# Tuning a nanobody against an archaeal TldD/E domain

This site posed the problem of gripping a surface built mostly from loops, where acidic and basic side chains lay intermixed around small hydrophobic patches. A binder had to cover those patches without stripping water from charges it could not pair. The target was a metalloprotease TldD/E C-terminal domain-containing protein from a Candidatus Bathyarchaeota archaeon, and the binder was a 126-residue nanobody (VHH). All structures and binding effects described here were computed, not measured.

Target sequence: MEGRRRSWLSQPLGAGKTEGGRTAVILGQPALLSILSYTLVPALKADNVQRGRSPLKGRIGEKVFSPLLTLVDDGLLEGGLNTSSFDDEGVPSQRTPLIDRGVLIGFLYDHYRASKEEVESTGNAVRPASYASTPVIEPSNLVVKPSSLSPEGLLAETGRGFYVPYVQGAHSSNPESGEFSVVAAPVWLVEKGSLARPVRSIMLAGTVYGLLENLSGLASNVRAFGSLVAPWVSVEEVRVIGG

Starting nanobody: EVQLVESGGGVVQPGGSLRLSCAASGFSFSRYVMYWYRQAAGIERELIASIGPRGKTWYVKSVKGRFTISRDNSENTMYLQMNSLRAEDTGLYYCAKSPVEYGRRPSPDDDLLDYWGQGTLVTVSS

Numbering is sequential along each chain and follows no antibody scheme.

In the starting model, binder Y35, Y37 and D114 converged on target R101 through hydrogen bonds and a salt bridge. Binder L47 and W58 covered the patch formed by target P67 and L68, binder V33 rested on target V103, and binder P99, V100 and P106 gathered around target I105. CDR3 was also tied down by a backbone hydrogen bond from G103 to target I60 and by polar contacts from R105 to target E117.

## Step 1: P106→V

The predicted affinity for P106→V came out flat. This CDR3 position lay against target I105 as either proline or valine, which suggested that a small nonpolar side chain sufficed without the ring. Nearby, binder P108 gained contact with target E120 while binder R105 left target V119. The starting design remained the running best.

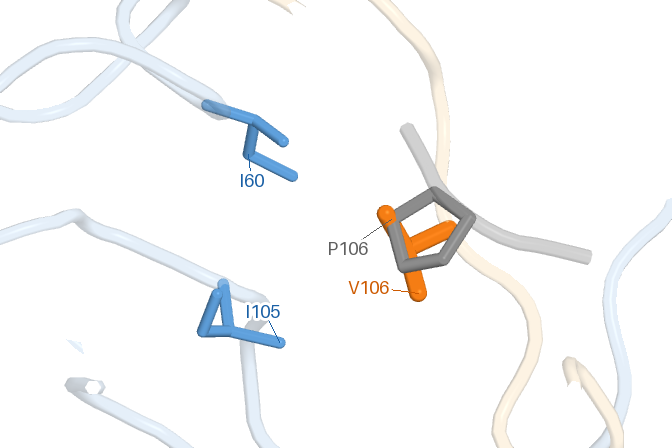
P106→V beside target I60 and I105, with the old side chain in gray, the new one in orange and target residues in blue. Dashes in these pictures mark polar contacts in a single prediction; some don't hold up in repeat predictions, and the text doesn't count them.

## Step 2: Y102→A

Computation for Y102→A gave essentially unaltered binding. The CDR3 tyrosine had lain across target G61 and E62, whereas alanine only grazed these and I60. Binder V100 and P106 also lost their packing against target I105. The aromatic ring apparently contributed little net benefit, and the mutation was not kept.

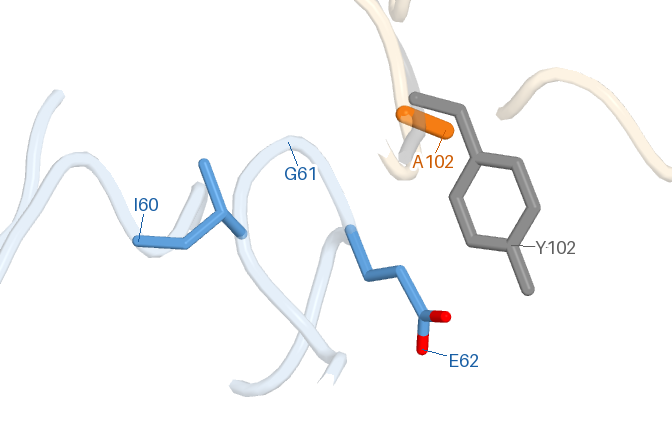
Y102→A beside target I60, G61 and E62.

## Step 3: Y35→E, K56→V, S98→G and R104→Y

In the variant with Y35→E, K56→V, S98→G and R104→Y, the binder's predicted hold on the target was far weaker. The complex could not be modelled reliably, so only the old contacts offered clues. Y35 in CDR1 had leaned on target R101 and hydrogen-bonded to its backbone, and K56 in CDR2 had formed a salt bridge with target E213. In CDR3, S98 and R104 had merely brushed target V103 and I60, respectively.

Losing the tyrosine was a plausible cause, as was a looser CDR3 from the added glycine, but no mutation could be singled out. All were discarded.

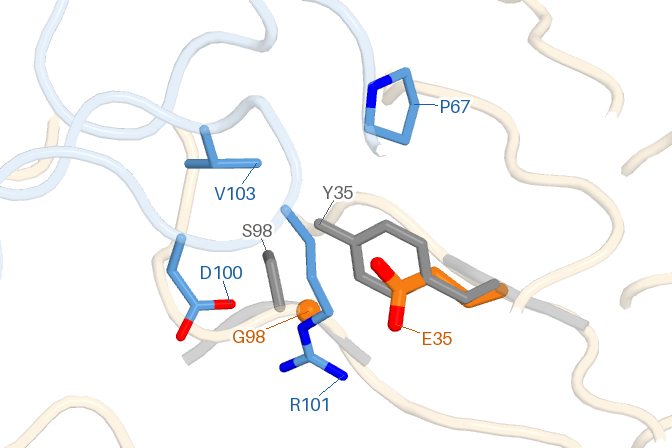
Y35→E and S98→G, with the variant laid onto the earlier design's pose, near target P67, D100, R101 and V103.

## Step 4: P99→L

P99→L improved the predicted affinity. Like the proline before it, this CDR3 leucine sat against target D100 and I105. Its longer, more adaptable side chain may have fitted that surface better, or removing the ring may have eased the backbone. Elsewhere, binder K56 was no longer close to the like charge of target K63, which could also have helped. This variant became the running best.

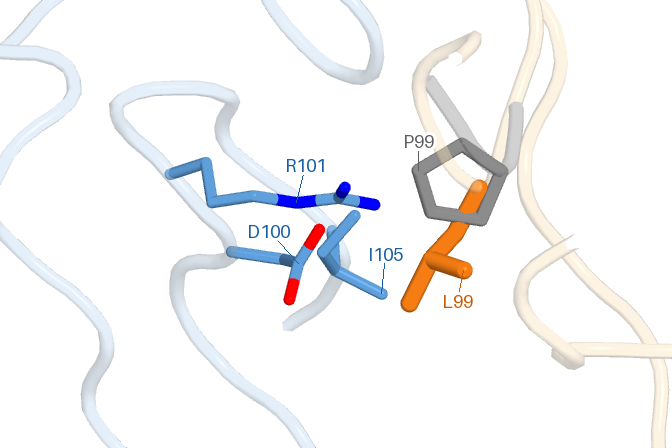
P99→L beside target D100, R101 and I105.

## Step 5: Y102→A alongside L99

With L99 in place, the Y102→A variant looked like neither a better nor a worse binder than the running best in the predictions. Tyrosine's packing against target G61 and E62 gave way to faint contact with target I60 and G61. As in step 2, the ring seemed dispensable, and the running best stayed as it was.

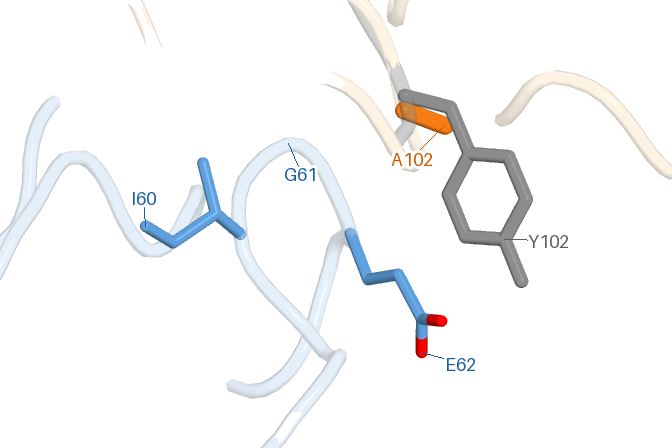
Y102→A near target I60, G61 and E62.

## Step 6: L112→M

For L112→M, predicted affinity stayed about level. Leucine at this CDR3 position had made no consistent contact with the target, and methionine just reached target I105. So light a touch from a flexible side chain was probably worth little, and leucine was retained.

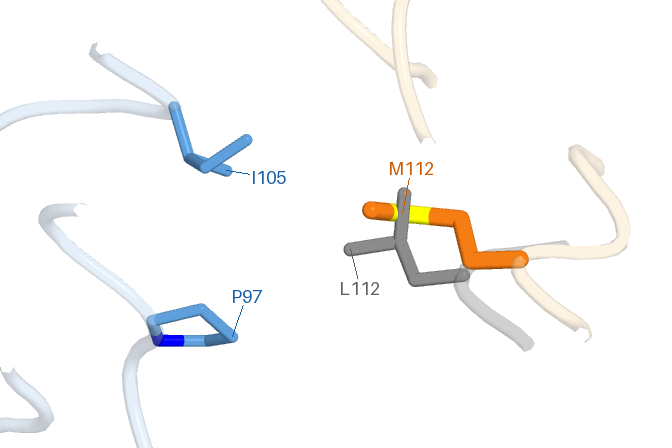
L112→M near target P97 and I105.

## Step 7: S28→T, K56→E, Y102→A and R104→K

Together, S28→T, K56→E, Y102→A and R104→K were computed to bind more tightly. Position 28 in CDR1 had no lasting target contact before or after. The charge reversal at binder position 56 removed the salt bridge to target E213 and supplied no stable replacement. Binder A102 again skimmed target I60 and G61, binder K104 brushed target I60 as arginine had, and binder V33 lost contact with target K63.

These contacts did not explain the gain. Y102→A alone had been neutral on the same background, so the benefit presumably came from the other mutations or from the combination. The whole set was carried forward.

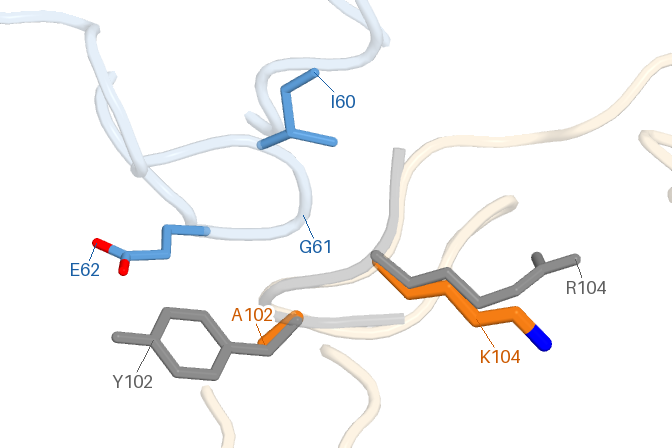
Y102→A and R104→K beside target I60, G61 and E62.

## Step 8: P53→I

In the P53→I variant, the modelled hold on the target was stronger. The CDR2 proline had lacked a stable contact, and isoleucine only grazed target E62. The clearer changes lay elsewhere: binder R54 formed a salt bridge with target E62 and binder A102 settled against target G61, while framework K61 lost a hydrogen bond to the backbone of target E157.

Replacing the proline may have let CDR2 adjust, making the benefit largely indirect. I53 joined the running best.

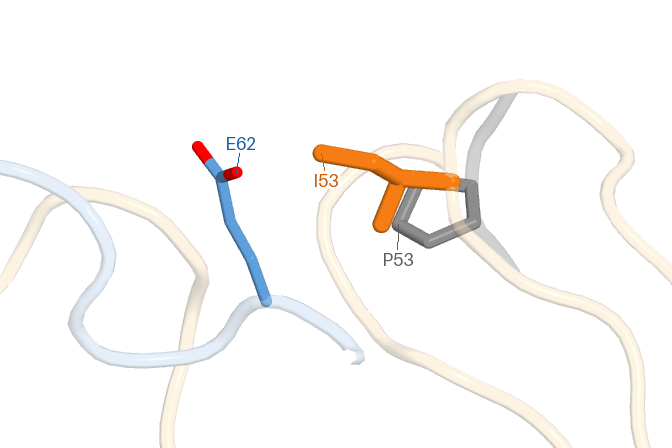
P53→I beside target E62.

## Step 9: V33→T

V33→T left the predicted affinity much as it was. Both side chains at this CDR1 position rested on target V103. Threonine shares valine's branched shape, with a hydroxyl in place of a methyl, so shape may have mattered more here than strict hydrophobicity. Valine stayed.

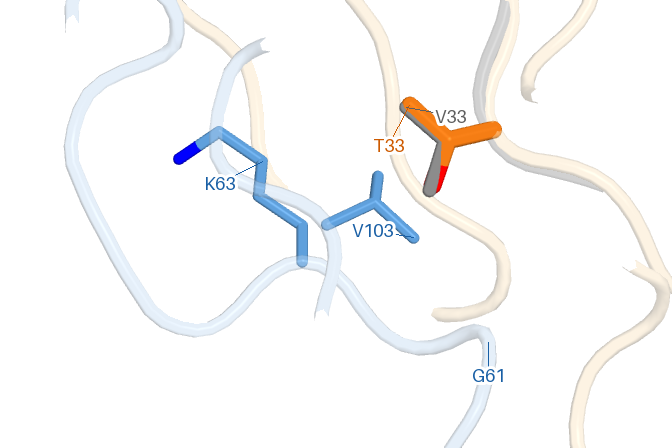
V33→T near target G61, K63 and V103.

## Step 10: I53→K, W58→S, A96→D and K104→Y

The variant combining I53→K, W58→S, A96→D and K104→Y looked, by prediction, like a far worse binder than the running best. In CDR2, W58 had covered target P67 and L68; serine kept the P67 contact and hydrogen-bonded to target K63, but gave up L68. Binder K53 lay more fully against target E62, D96 at the base of CDR3 turned a faint contact with target R101 into a salt bridge, and binder Y104 still only brushed target I60. Binder K61 and K97 gained hydrogen bonds to target E157 and R101, respectively, while binder S98 came away from target V103.

The new polar contacts may not have repaid the cost of shedding water and losing the tryptophan's broad nonpolar face. The individual mutations, however, were not separated.

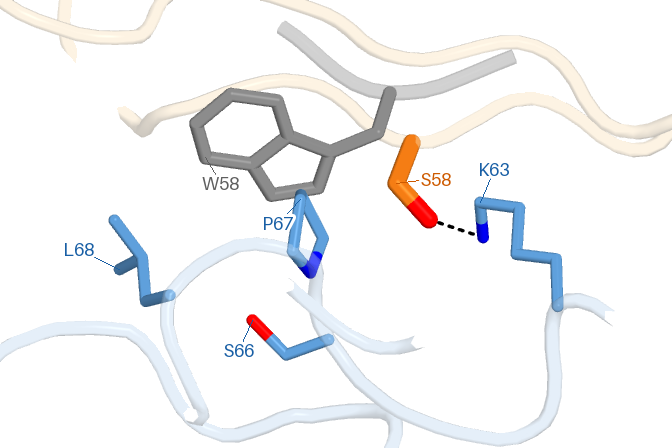
W58→S beside target K63, S66, P67 and L68.

## Step 11: K97→D

With K97→D, predicted affinity went down. This CDR3 lysine had made only marginal contact with target R101. Aspartate hydrogen-bonded to that arginine through its own backbone, so the new negative charge gained no salt bridge there. Binder R105 also picked up a hydrogen bond to target Y109. The contacts left the loss unexplained, although lysine may have helped to support the loop's shape. The mutation was dropped.

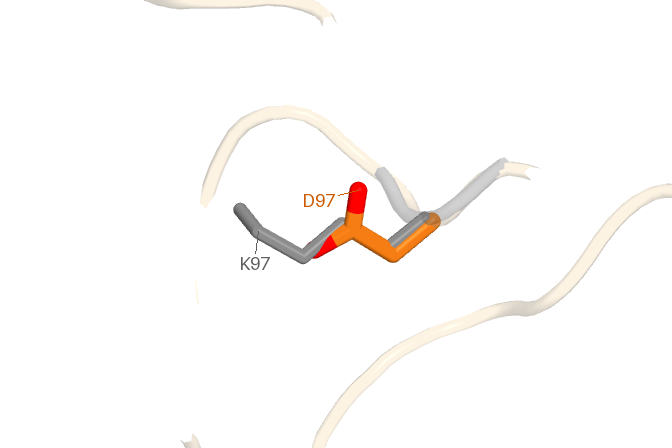
K97→D, with no target residue close enough to be drawn.

## Step 12: E56→K, A102→P, K104→R and R105→P

For E56→K, A102→P, K104→R and R105→P, computed binding was far weaker. In CDR3, P105 kept contact with target V119 but lost the arginine's hydrogen bond to the backbone of target E117, and P102 reached target I105 as well as G61. Of the restored starting residues, K56 grazed target E62 where glutamate had grazed K63, and R104 lost the faint contact with target I60.

The whole binder also shifted. Its Y35 hydrogen bond moved from the backbone of target R101 to that of D100, and its W58 left target L68. New contacts from binder E44 to target S148 and from binder L47 to target R101 did not compensate. The added prolines may have distorted CDR3, though neither was tested alone. None of these mutations was kept.

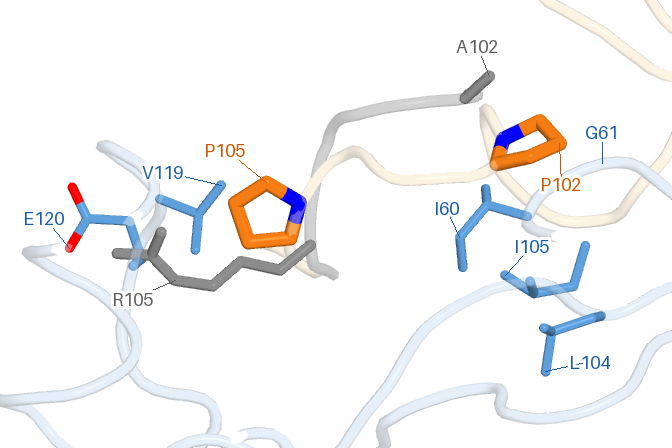
A102→P and R105→P, with the old binder laid onto the new pose, near target I60, G61, L104, I105, V119 and E120.

## Step 13: R54→K

R54→K left the expected affinity about the same. The CDR2 arginine had paired with target E62 while sitting near the like charge of target R59. Lysine, only just touching E62, gave up both the attraction and the repulsion, which may have roughly cancelled. That cautioned against crediting step 8 to the salt bridge alone. Arginine was retained.

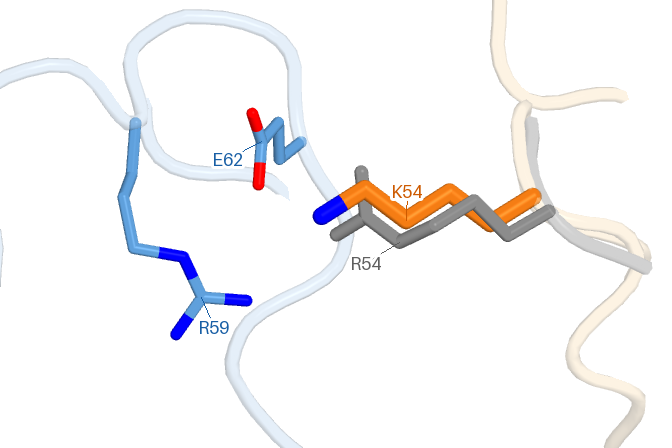
R54→K near target R59 and E62.

## Step 14: L112→W

The L112→W variant was predicted to be a worse binder than the running best. The CDR3 leucine by now lightly touched target P97 and I105, and tryptophan pressed against both. The backbone of binder K97 also gained a hydrogen bond to target R101. These added contacts did not account for the decline. Since methionine had been tolerated, the rigid bulk of the indole may have strained the loop. Leucine was kept.

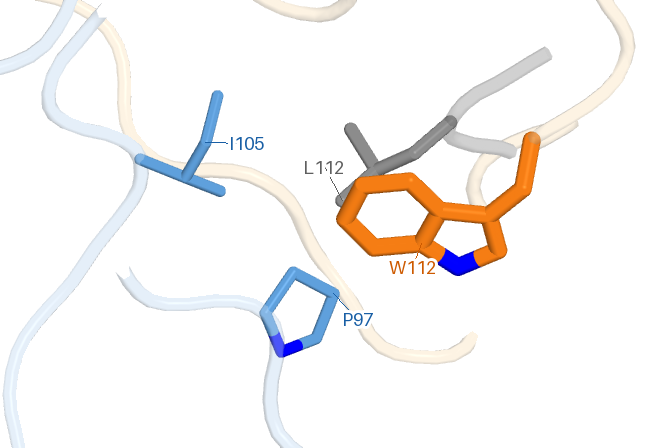
L112→W beside target P97 and I105.

## The resulting design: S28→T, P53→I, K56→E, P99→L, Y102→A and R104→K

The best design overall came from step 8 and included the mutations of steps 4 and 7. It was predicted to bind far better than the starting nanobody, and its interface was modelled with confidence.

Final nanobody: EVQLVESGGGVVQPGGSLRLSCAASGFTFSRYVMYWYRQAAGIERELIASIGIRGETWYVKSVKGRFTISRDNSENTMYLQMNSLRAEDTGLYYCAKSLVEAGKRPSPDDDLLDYWGQGTLVTVSS

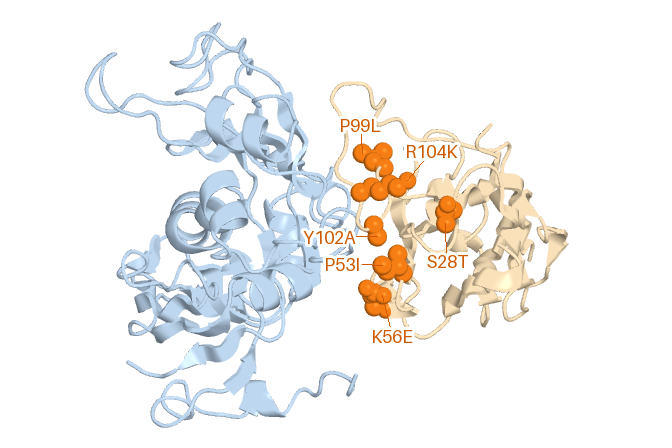
The whole final complex, with the target in pale blue, the binder in pale orange and the side chains that differ from the start as orange spheres.

## What the predictions favored at this site

The favored designs surrounded target R101 with tyrosines at binder positions 35 and 37 and an aspartate at 114. They covered target P67 and L68 with large nonpolar side chains, binder L47 and W58, and met target V103 with a small branched residue at binder position 33, where valine and threonine served about equally. Binder G103 and R105 held CDR3 to the backbone of target I60 and E117. Apart from position 33, none of these was varied alone, so their importance was inferred from persistent contacts and, for some, from combined mutations.

The gains traceable to single mutations came from replacing binder prolines with larger aliphatic residues: leucine at 99, beside target D100, and isoleucine at 53, near target E62. Other binder positions were permissive, with 102 accepting tyrosine or alanine, 106 proline or valine, 54 arginine or lysine, and 112 leucine or methionine.

The predictions disfavored aspartate at binder position 97 and tryptophan at 112. They strongly disfavored the combinations that removed binder Y35 or W58, or that placed prolines at 102 and 105. Several weaker variants gained hydrogen bonds, a salt bridge or extra packing, so preserving the aromatic contacts and the fit of CDR3 appeared a better guide to predicted affinity than adding contacts.